Fitting a minibinder to molybdenum cofactor guanylyltransferase

A protein surface made of a short helix and its flanking loops poses a mixed chemical problem. Nonpolar side chains lie beside charged ones and exposed backbone, so a partner must cover the greasy parts while replacing the hydrogen bonds that polar groups would otherwise make with water. The site here is such a surface, on molybdenum cofactor guanylyltransferase from Gammaproteobacteria. Every structure and outcome below reflects a prediction model's view of the interface, not a laboratory measurement.

The target sequence is: MHDIDAIVLAGGRGRRMQGKDKGLTAFQSKPLIAHVLDRISPQVDSIVISANRHLTDYLDFGYKVITDNRPDFQGPLAGIEACATHCKAEFTLIVSCDTPLLPLNLAEKLKTTLKEQQCTASFADDGERQHYLCALVKTSSLSSVCGYLNGNQRSVKGWLTLLDARTTRFADSADAFRNINQASDT

The starting binder, 65 residues long, is: MDEIEKLFEAMNELLRMMIREFEPREENPEAKKMIRLLLELFVEVQKARRAYRRWRYRKNGGGIN

Predicted starting complex, target first:
């Protein structure tokens, strides 16, 4: 028991990847999202998948699939908003589907930052980049997403800034947080 | 697979077929609502299937694994 629920963001426009969602694109003989699910499932109590297309393909991974409540794909925060009522643990981990090599201590290190710095949100910093979609938030903070989106703001960085989020450093870990976008990345 | 497991599998397949039928119409508000209801129903079917497996396991002596 970790006291952490996870949101895995699979959904964007599926047609940009030759008619396939990015999360369903093969990486090392499995869909990208499958790698992410394998890495985070031991770290959390539950997982929901945020997706808007290819819904039955995502259902095949064995987790709840939640579609956006808002029309016309309004970015990753719309997916987070839709998933919020399904997150009941004290903390919610938010990851994207395109970081298949995530550290196996990701959630633990992020949670330590929240407790030590008495903050409501943290996201990963690998020493080269900040990864706003490798984040842990207090679940109570998810209620602020609706107002943020209603104010016509969509930036995940902006939302995390509103929460006064702190970084969690993963030293020398740029490879673990690498987004897989190219065949040469295999 | 026992007969109850076969029935759960058939329910899963019917629900997938219904979701696929509505998915191209997702921009229609009624279809979007239907898809959400079908996804919720799919979750409940999985809960029932797990409950059946636990009942079967206990009835068969609690399993040695």
């Amino acid at each position: 028991m970790h006291d952490i629920d996870a949101i895995v963001l699979a959904g964007g426009r599926g047609r940009r990847m030759q008619g396939k969602d990015k999360g369903l694109t093969a990486f090392q003989s499995k869909p990208l999202i499958a790698h992410v699910l394998d890495r985070i499932s031991p770290q959390v109590d539950s997982i929901v998948i945020s997706a808007n297309r290819h819904l039955t393909d995502y259902l095949d991974f064995g987790y709840k699939v939640i579609t956006d409540n808002r029309p016309d794909f309004q970015g990753p925060l719309a997916g987070i908003e839709a998933c919020a009522t399904h997150c009941k643990a004290e903390f919610t981990l938010i990851v994207s589907c395109d970081t298949p090599l995530l550290p196996l201590n990701l959630a633990e290190k992020l949670k330590t930052t929240l407790k030590e710095q008495q903050c409501t949100a943290s996201f990963a910093d690998d020493g080269e980049r900040q990864h706003y979609l490798c984040a842990l938030v207090k679940t109570s903070s998810l209620s602020s997403v609706c107002g943020y989106l209603n104010g016509n703001q969509r930036s995940v960085k902006g939302w995390l800034t509103l929460l006064d989020a702190r970084t969690t450093r993963f030293a020398d870990s740029a490879d673990a947080f690498r987004n897989i976008n190219q065949a040469s990345d295999t | 697979m026992d007969e109850i497991e076969k029935l759960f599998e058939a329910m899963n397949e019917l629900l997938r077929m219904m979701i696929r039928e509505f998915e191209p119409r997702e921009e229609n508000p009624e279809a979007k609502k239907m898809i959400r209801l079908l996804l919720e129903l799919f979750v409940e079917v999985q809960k029932a299937r797990r409950a059946y497996r636990r009942w079967r396991y206990r009835k068969n002596g609690g399993g040695i694994n």

The binder presents two helices joined by a loop. On the first helix, Arg16 forms a salt bridge with target Asp60, Ile19 rests on target Leu55 and Thr56, Arg20 hydrogen bonds to that threonine, and Glu23 bonds to the backbone of target His54. On the second, Lys32 reaches target Asp68 and Asn69, while Leu39, Phe42 and Val43 together cover target Leu59, Lys64 and Val65. Each round mutates the template, meaning the best design so far.

Round 1 changes Ile35 to Leu in the binder's second helix, and the variant scores about level with the template. Isoleucine only grazes target Leu55, whereas leucine, which branches farther from the backbone, settles against it. The closer fit brings no clear benefit, so Ile35 stays.

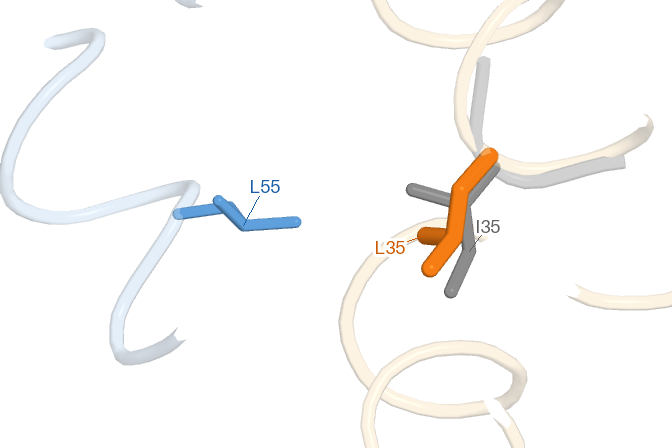
Ile35 to Leu beside target Leu55, with the old side chain in gray, the new one in orange and the target in blue. Here and below, any dashes link polar atoms that lie close in one sampled model; the text goes by what most predictions agree on, which may be fewer bonds.

Round 2 mutates Leu39 to Thr, one turn along, and predicted affinity is lower. Leucine lies against target Leu59 and Val65, but with threonine the binder can no longer be placed reliably. A short, partly polar side chain probably covers this nonpolar patch poorly. Leu39 is retained.

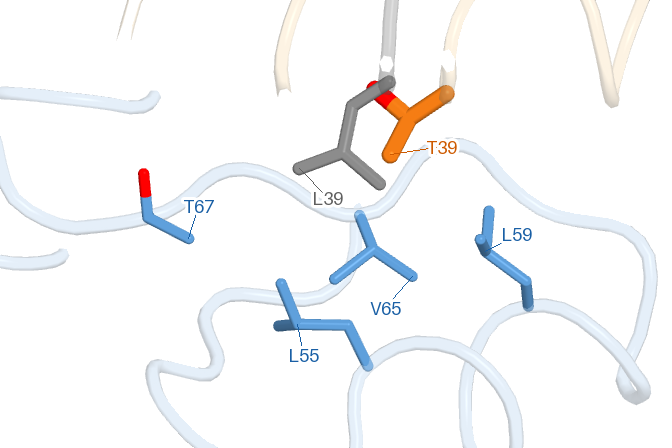
Leu39 to Thr, with target Leu55, Leu59, Val65 and Thr67.

In round 3, Glu26 to Gln in the binder's connecting loop scores above the template. Glutamate hardly meets target Asn52, while glutamine hydrogen bonds to its backbone. An amide can donate a hydrogen bond and a carboxylate cannot, which may explain the difference between side chains so alike in shape. Binder Arg36 also gains a bond to the backbone of target Thr67. Gln26 is carried forward.

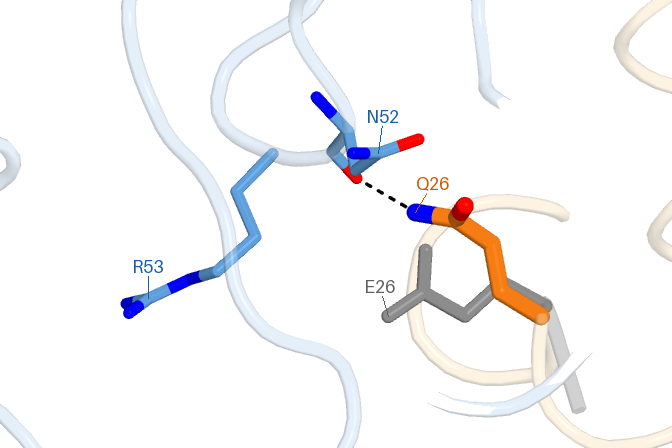
Glu26 to Gln, near target Asn52 and Arg53.

Round 4 tries Arg20 to His on the first helix, and the result scores below the template. Arginine both leans on target Thr56 and hydrogen bonds to it, whereas histidine keeps no lasting contact with the target. The shorter, stiffer side chain seems unable to span the gap, and the mutation is dropped.

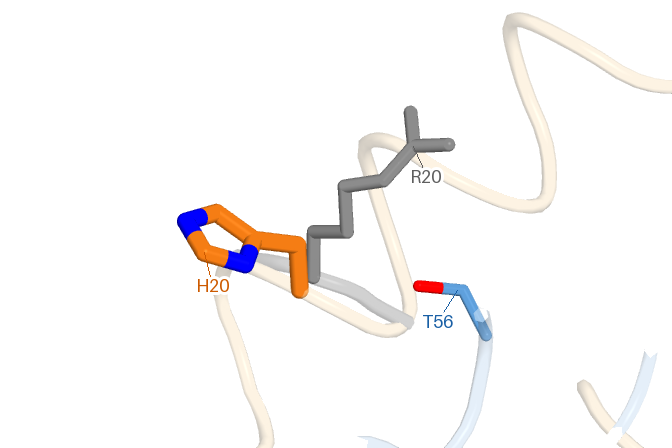
Arg20 to His, with target Thr56.

Round 5 combines Ile19 to Tyr with Gln26 to Tyr. Predicted affinity is far lower. In the template, Ile19 fits against target Leu55 and Thr56 and Gln26 holds the backbone of target Asn52, but the variant has no dependable position on the target. Crowding at the first helix and loss of the loop's amide are both plausible causes, and a paired change cannot separate them. Neither tyrosine is kept.

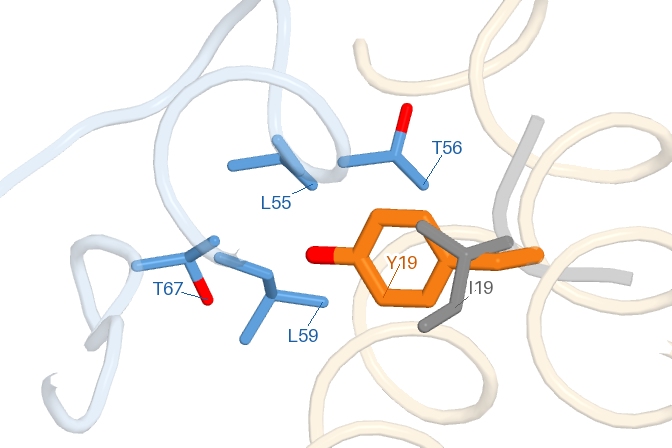
Ile19 to Tyr, laid onto the template's pose, with target Leu55, Thr56, Leu59 and Thr67.

Round 6 pairs Arg20 to Val with Glu27 to Arg, leaving predicted affinity about unchanged. Valine gives up the hydrogen bond to target Thr56 and only brushes that residue. In the loop, where Glu27 has no regular partner, arginine forms a salt bridge with target Asp72. A gain may be offsetting a loss, though neither mutation is tested alone. The template stands.

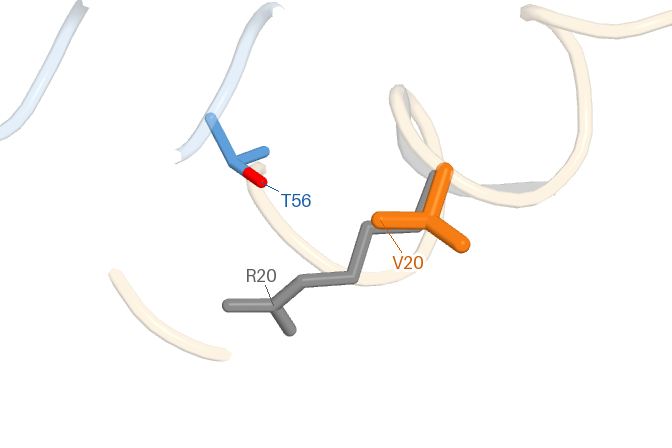
Arg20 to Val, next to target Thr56.

In round 7, Ile35 to Tyr and Phe42 to Val together score far below the template. Both sit on the second helix, where Ile35 lightly touches target Leu55 and Thr67 and Phe42 covers target Leu59. The variant's placement is uncertain, so its contacts cannot be read. Tyrosine may be too bulky at one position, valine too small at the other, or both. The pair is discarded.

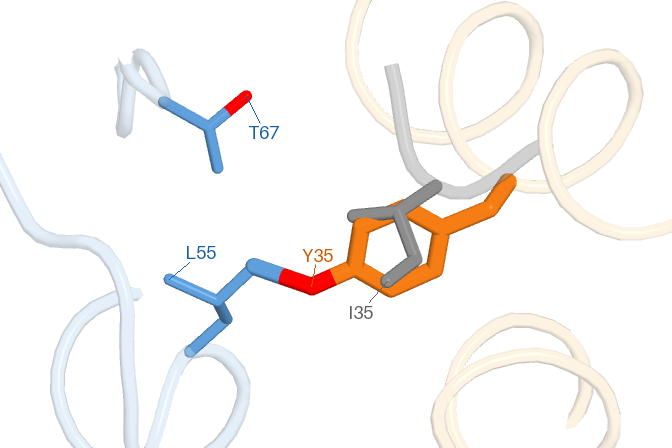
Ile35 to Tyr, with target Leu55 and Thr67.

Round 8 changes Gln26 to Pro, and predicted affinity is much lower. The bond to the backbone of target Asn52 disappears, and the effect spreads: binder Glu23 loses its bond to the backbone of target Leu55, and binder Lys32 comes away from target Asn69. Proline cannot donate a hydrogen bond and restricts the backbone, so it probably reshapes the loop as well as removing a contact. Gln26 remains.

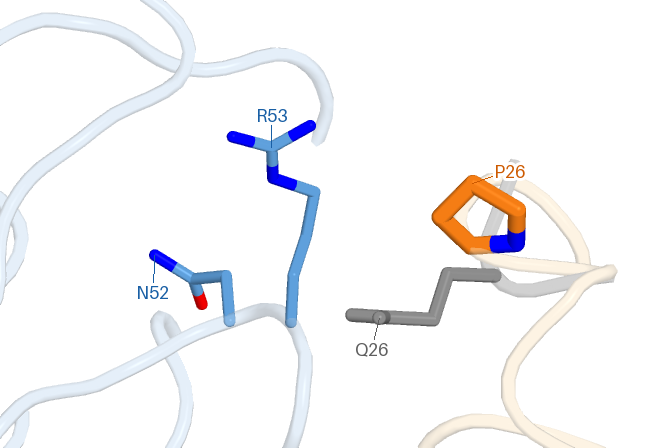
Gln26 to Pro, beside target Asn52 and Arg53.

Round 9 introduces Glu27 to Gln and Lys32 to Trp, and this variant scores below the template. Gln27 makes glancing contact with target Asp72. On the second helix, tryptophan preserves lysine's bond to the backbone of target Asp68, but lies against target Asn52 and Thr67 in place of Asn69. These contacts do not clearly explain the decline, and neither mutation is adopted.

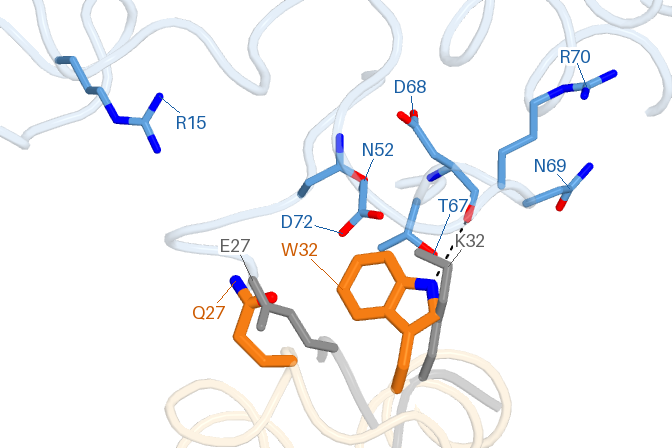
Lys32 to Trp and Glu27 to Gln, among target residues including Asn52, Thr67, Asp68, Asn69 and Asp72.

With Gln26 to Leu and Leu39 to Phe in round 10, predicted affinity is far lower. No trustworthy arrangement of the complex emerges. Leucine's side chain cannot reproduce the loop's hydrogen bond to target Asn52, and a rigid ring may fit badly where Leu39 meets target Leu59 and Val65. Either could be responsible, and the template is unchanged.

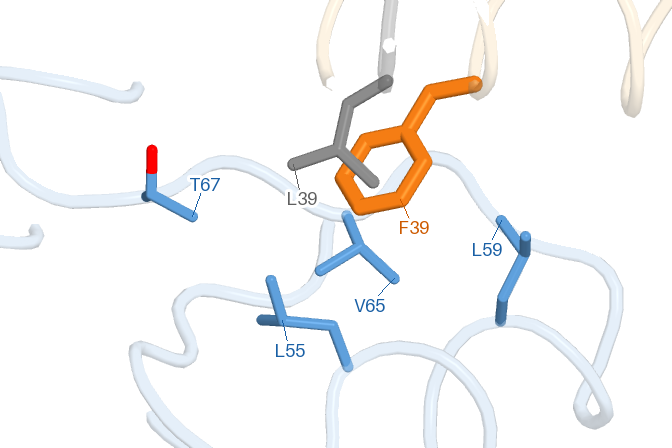
Leu39 to Phe, with target Leu55, Leu59, Val65 and Thr67.

Round 11 makes Glu23 to Phe and Glu27 to Gly, which score far below the template. Binder Glu23 normally lies along target Arg53 and Leu55 and bonds to the backbone of His54 and Leu55, while the variant cannot be docked with confidence. A carboxylate suits the exposed backbone NH groups typical of a helix's beginning, and phenylalanine offers them no such partner. Glycine may also loosen the binder's loop, so the cause is unresolved. Both glutamates stay.

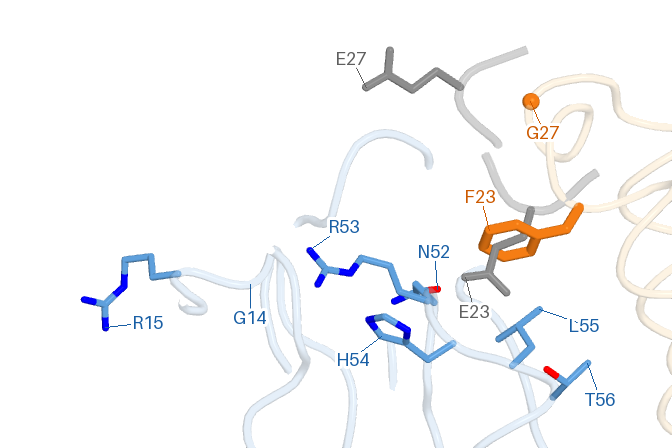
Glu23 to Phe and Glu27 to Gly, with target Gly14, Arg15 and Asn52 through Thr56.

Round 12 brings Val43 to Phe and Gly63 to Arg, and predicted affinity is higher. On the second helix, phenylalanine rests against target Lys64 as valine does, and binder Glu40 gains a salt bridge to that lysine. Position 63, in the binder's tail, has no stable target contact before or after. The ring may support the lysine's hydrocarbon stem and help position its charged tip, although a contribution from Arg63 cannot be excluded. Both mutations enter the template.

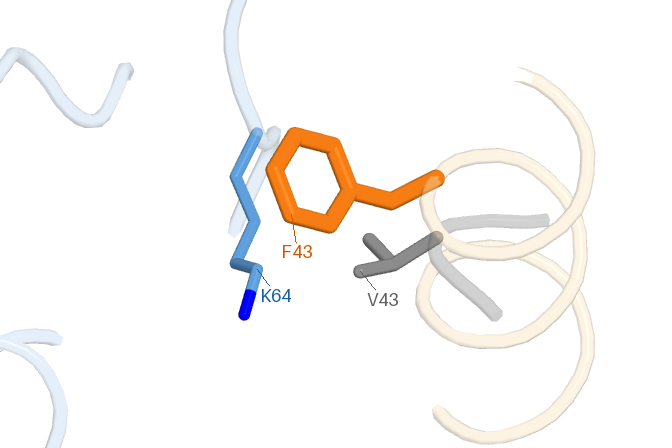
Val43 to Phe, beside target Lys64.

In round 13, Phe43 to Lys scores below the template. The new lysine still lies against target Lys64, but it brings like charges together, and the salt bridge from binder Glu40 is lost. Repulsion is the likely explanation, since the side chains remain in contact. Phe43 is kept.

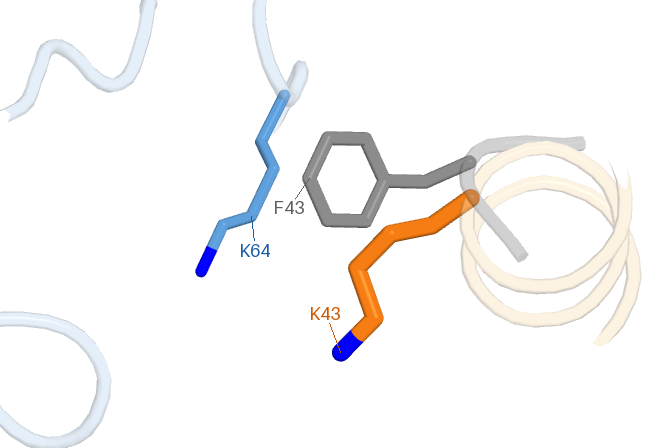
Phe43 to Lys, with target Lys64.

Round 14 joins Glu23 to Met with Gln26 to Asp, giving much lower predicted affinity. Methionine touches target His54 and Leu55 without bonding to their backbone. Aspartate, shorter than glutamine and lacking its donor group, scarcely reaches target Asn52, and binder Lys32 loses contact with target Asn69. The mutations cannot be weighed separately, but together they suggest that packing does not replace backbone hydrogen bonds here. Both are rejected.

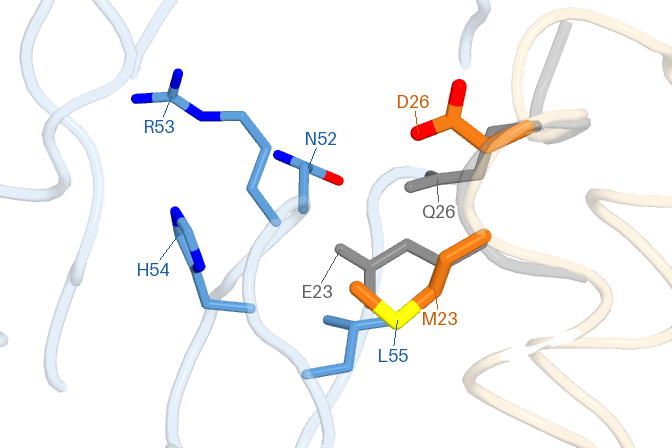
Glu23 to Met and Gln26 to Asp, along target Asn52, Arg53, His54 and Leu55.

Round 15 applies Ile35 to Leu to the current template, and the two score about the same. Light contact with target Leu55 and Thr67 gives way to firmer contact with Leu55, and binder Phe43 now also meets target Tyr63. As in round 1, extra contact does not translate into a better prediction, so Ile35 stays.

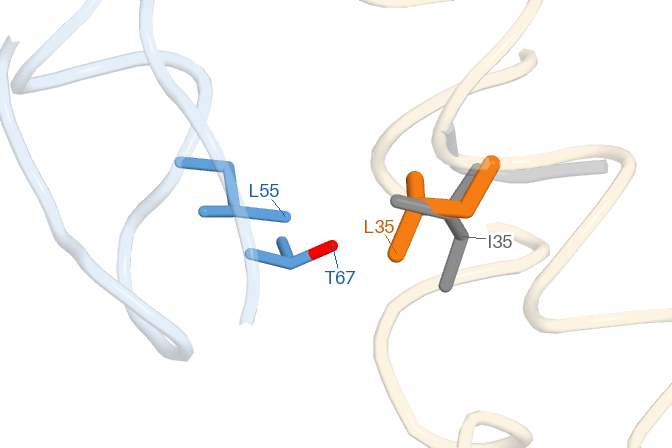
Ile35 to Leu, near target Leu55 and Thr67.

Round 16 tests Glu40 to Arg with Phe43 to Tyr, both on the second helix. Predicted affinity is lower. Reversing the charge at position 40 removes the salt bridge with target Lys64 and leaves arginine without a steady partner, while tyrosine rests on the lysine as phenylalanine does. The lost charge pair is the more obvious suspect, but the added hydroxyl is not tested alone. The template keeps Glu40 and Phe43.

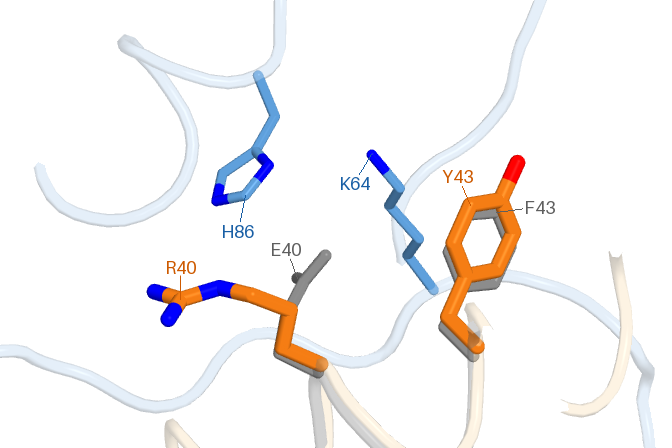
Phe43 to Tyr and Glu40 to Arg, with target Lys64 and His86.

In round 17, Asn12 to Met and Leu39 to Met score above the template. Position 12, on the first helix, makes no consistent target contact in either form. Met39 keeps leucine's contacts with target Leu59 and Val65 and extends to Leu55, which binder Ile19 releases. Binder Arg36 gains hydrogen bonds to target Thr67 and the backbone of Asp68, and binder Phe43 picks up target Tyr63. A long, flexible, nonpolar side chain may fill this patch better than short threonine or rigid phenylalanine, though the effect of Met39 is not isolated from that of Met12. Both are kept.

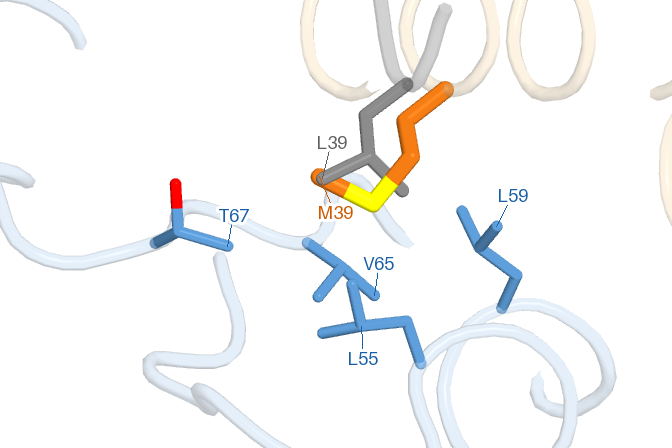
Leu39 to Met, with target Leu55, Leu59, Val65 and Thr67.

The round 17 design is the best overall. It carries Asn12 to Met, Glu26 to Gln, Leu39 to Met, Val43 to Phe and Gly63 to Arg, scores far above the starting binder, and has a confidently predicted interface.

Its sequence is: MDEIEKLFEAMMELLRMMIREFEPRQENPEAKKMIRLLMELFFEVQKARRAYRRWRYRKNGGRIN

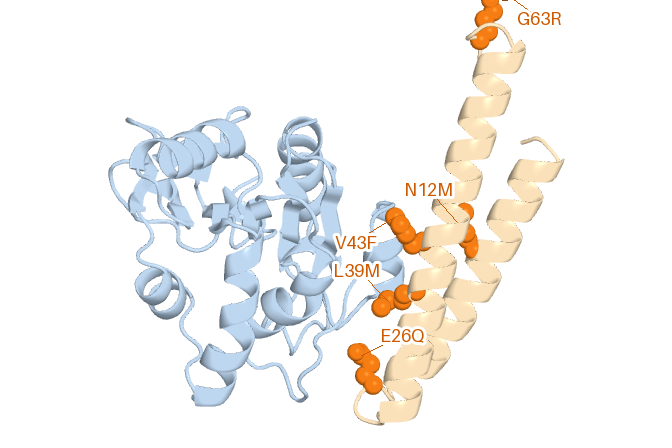
The whole final complex, with the target in pale blue, the binder in pale orange and the side chains that differ from the start as orange spheres.

The predictions favor a binder that covers target Leu55, Leu59 and Val65 with well-fitted nonpolar side chains, here Met39 with help from Phe42. Beside that patch, target Lys64 appears best served by an uncharged ring at binder position 43 and an acid at 40, although the salt bridge is not among the final model's main contacts. Binder Gln46 extends this edge by bonding to the backbone of target Leu59.

Around the nonpolar center, the predictions favor polar side chains long enough to reach the target's backbone: Glu23 for target His54 and Leu55, Gln26 for target Asn52, and Lys32 and Arg36 for the target loop around Asp68. Gln26 has the cleanest support, because its gain comes from a single mutation. On the first helix, Arg16 pairs with target Asp60, while Ile19 and Arg20 hold target Thr56. Met12 and Arg63 have no evident interface role, and position 35 accepts isoleucine or leucine.

The single mutations argue against proline at binder position 26, threonine at 39, histidine at 20 and a positive charge at 43. Nonpolar replacements for Glu23 or Gln26, aromatic rings at 19, 32, 35 or 39, a small residue at 42 and arginine at 40 also look unfavorable in the predictions, with less certainty because each appears only alongside another mutation.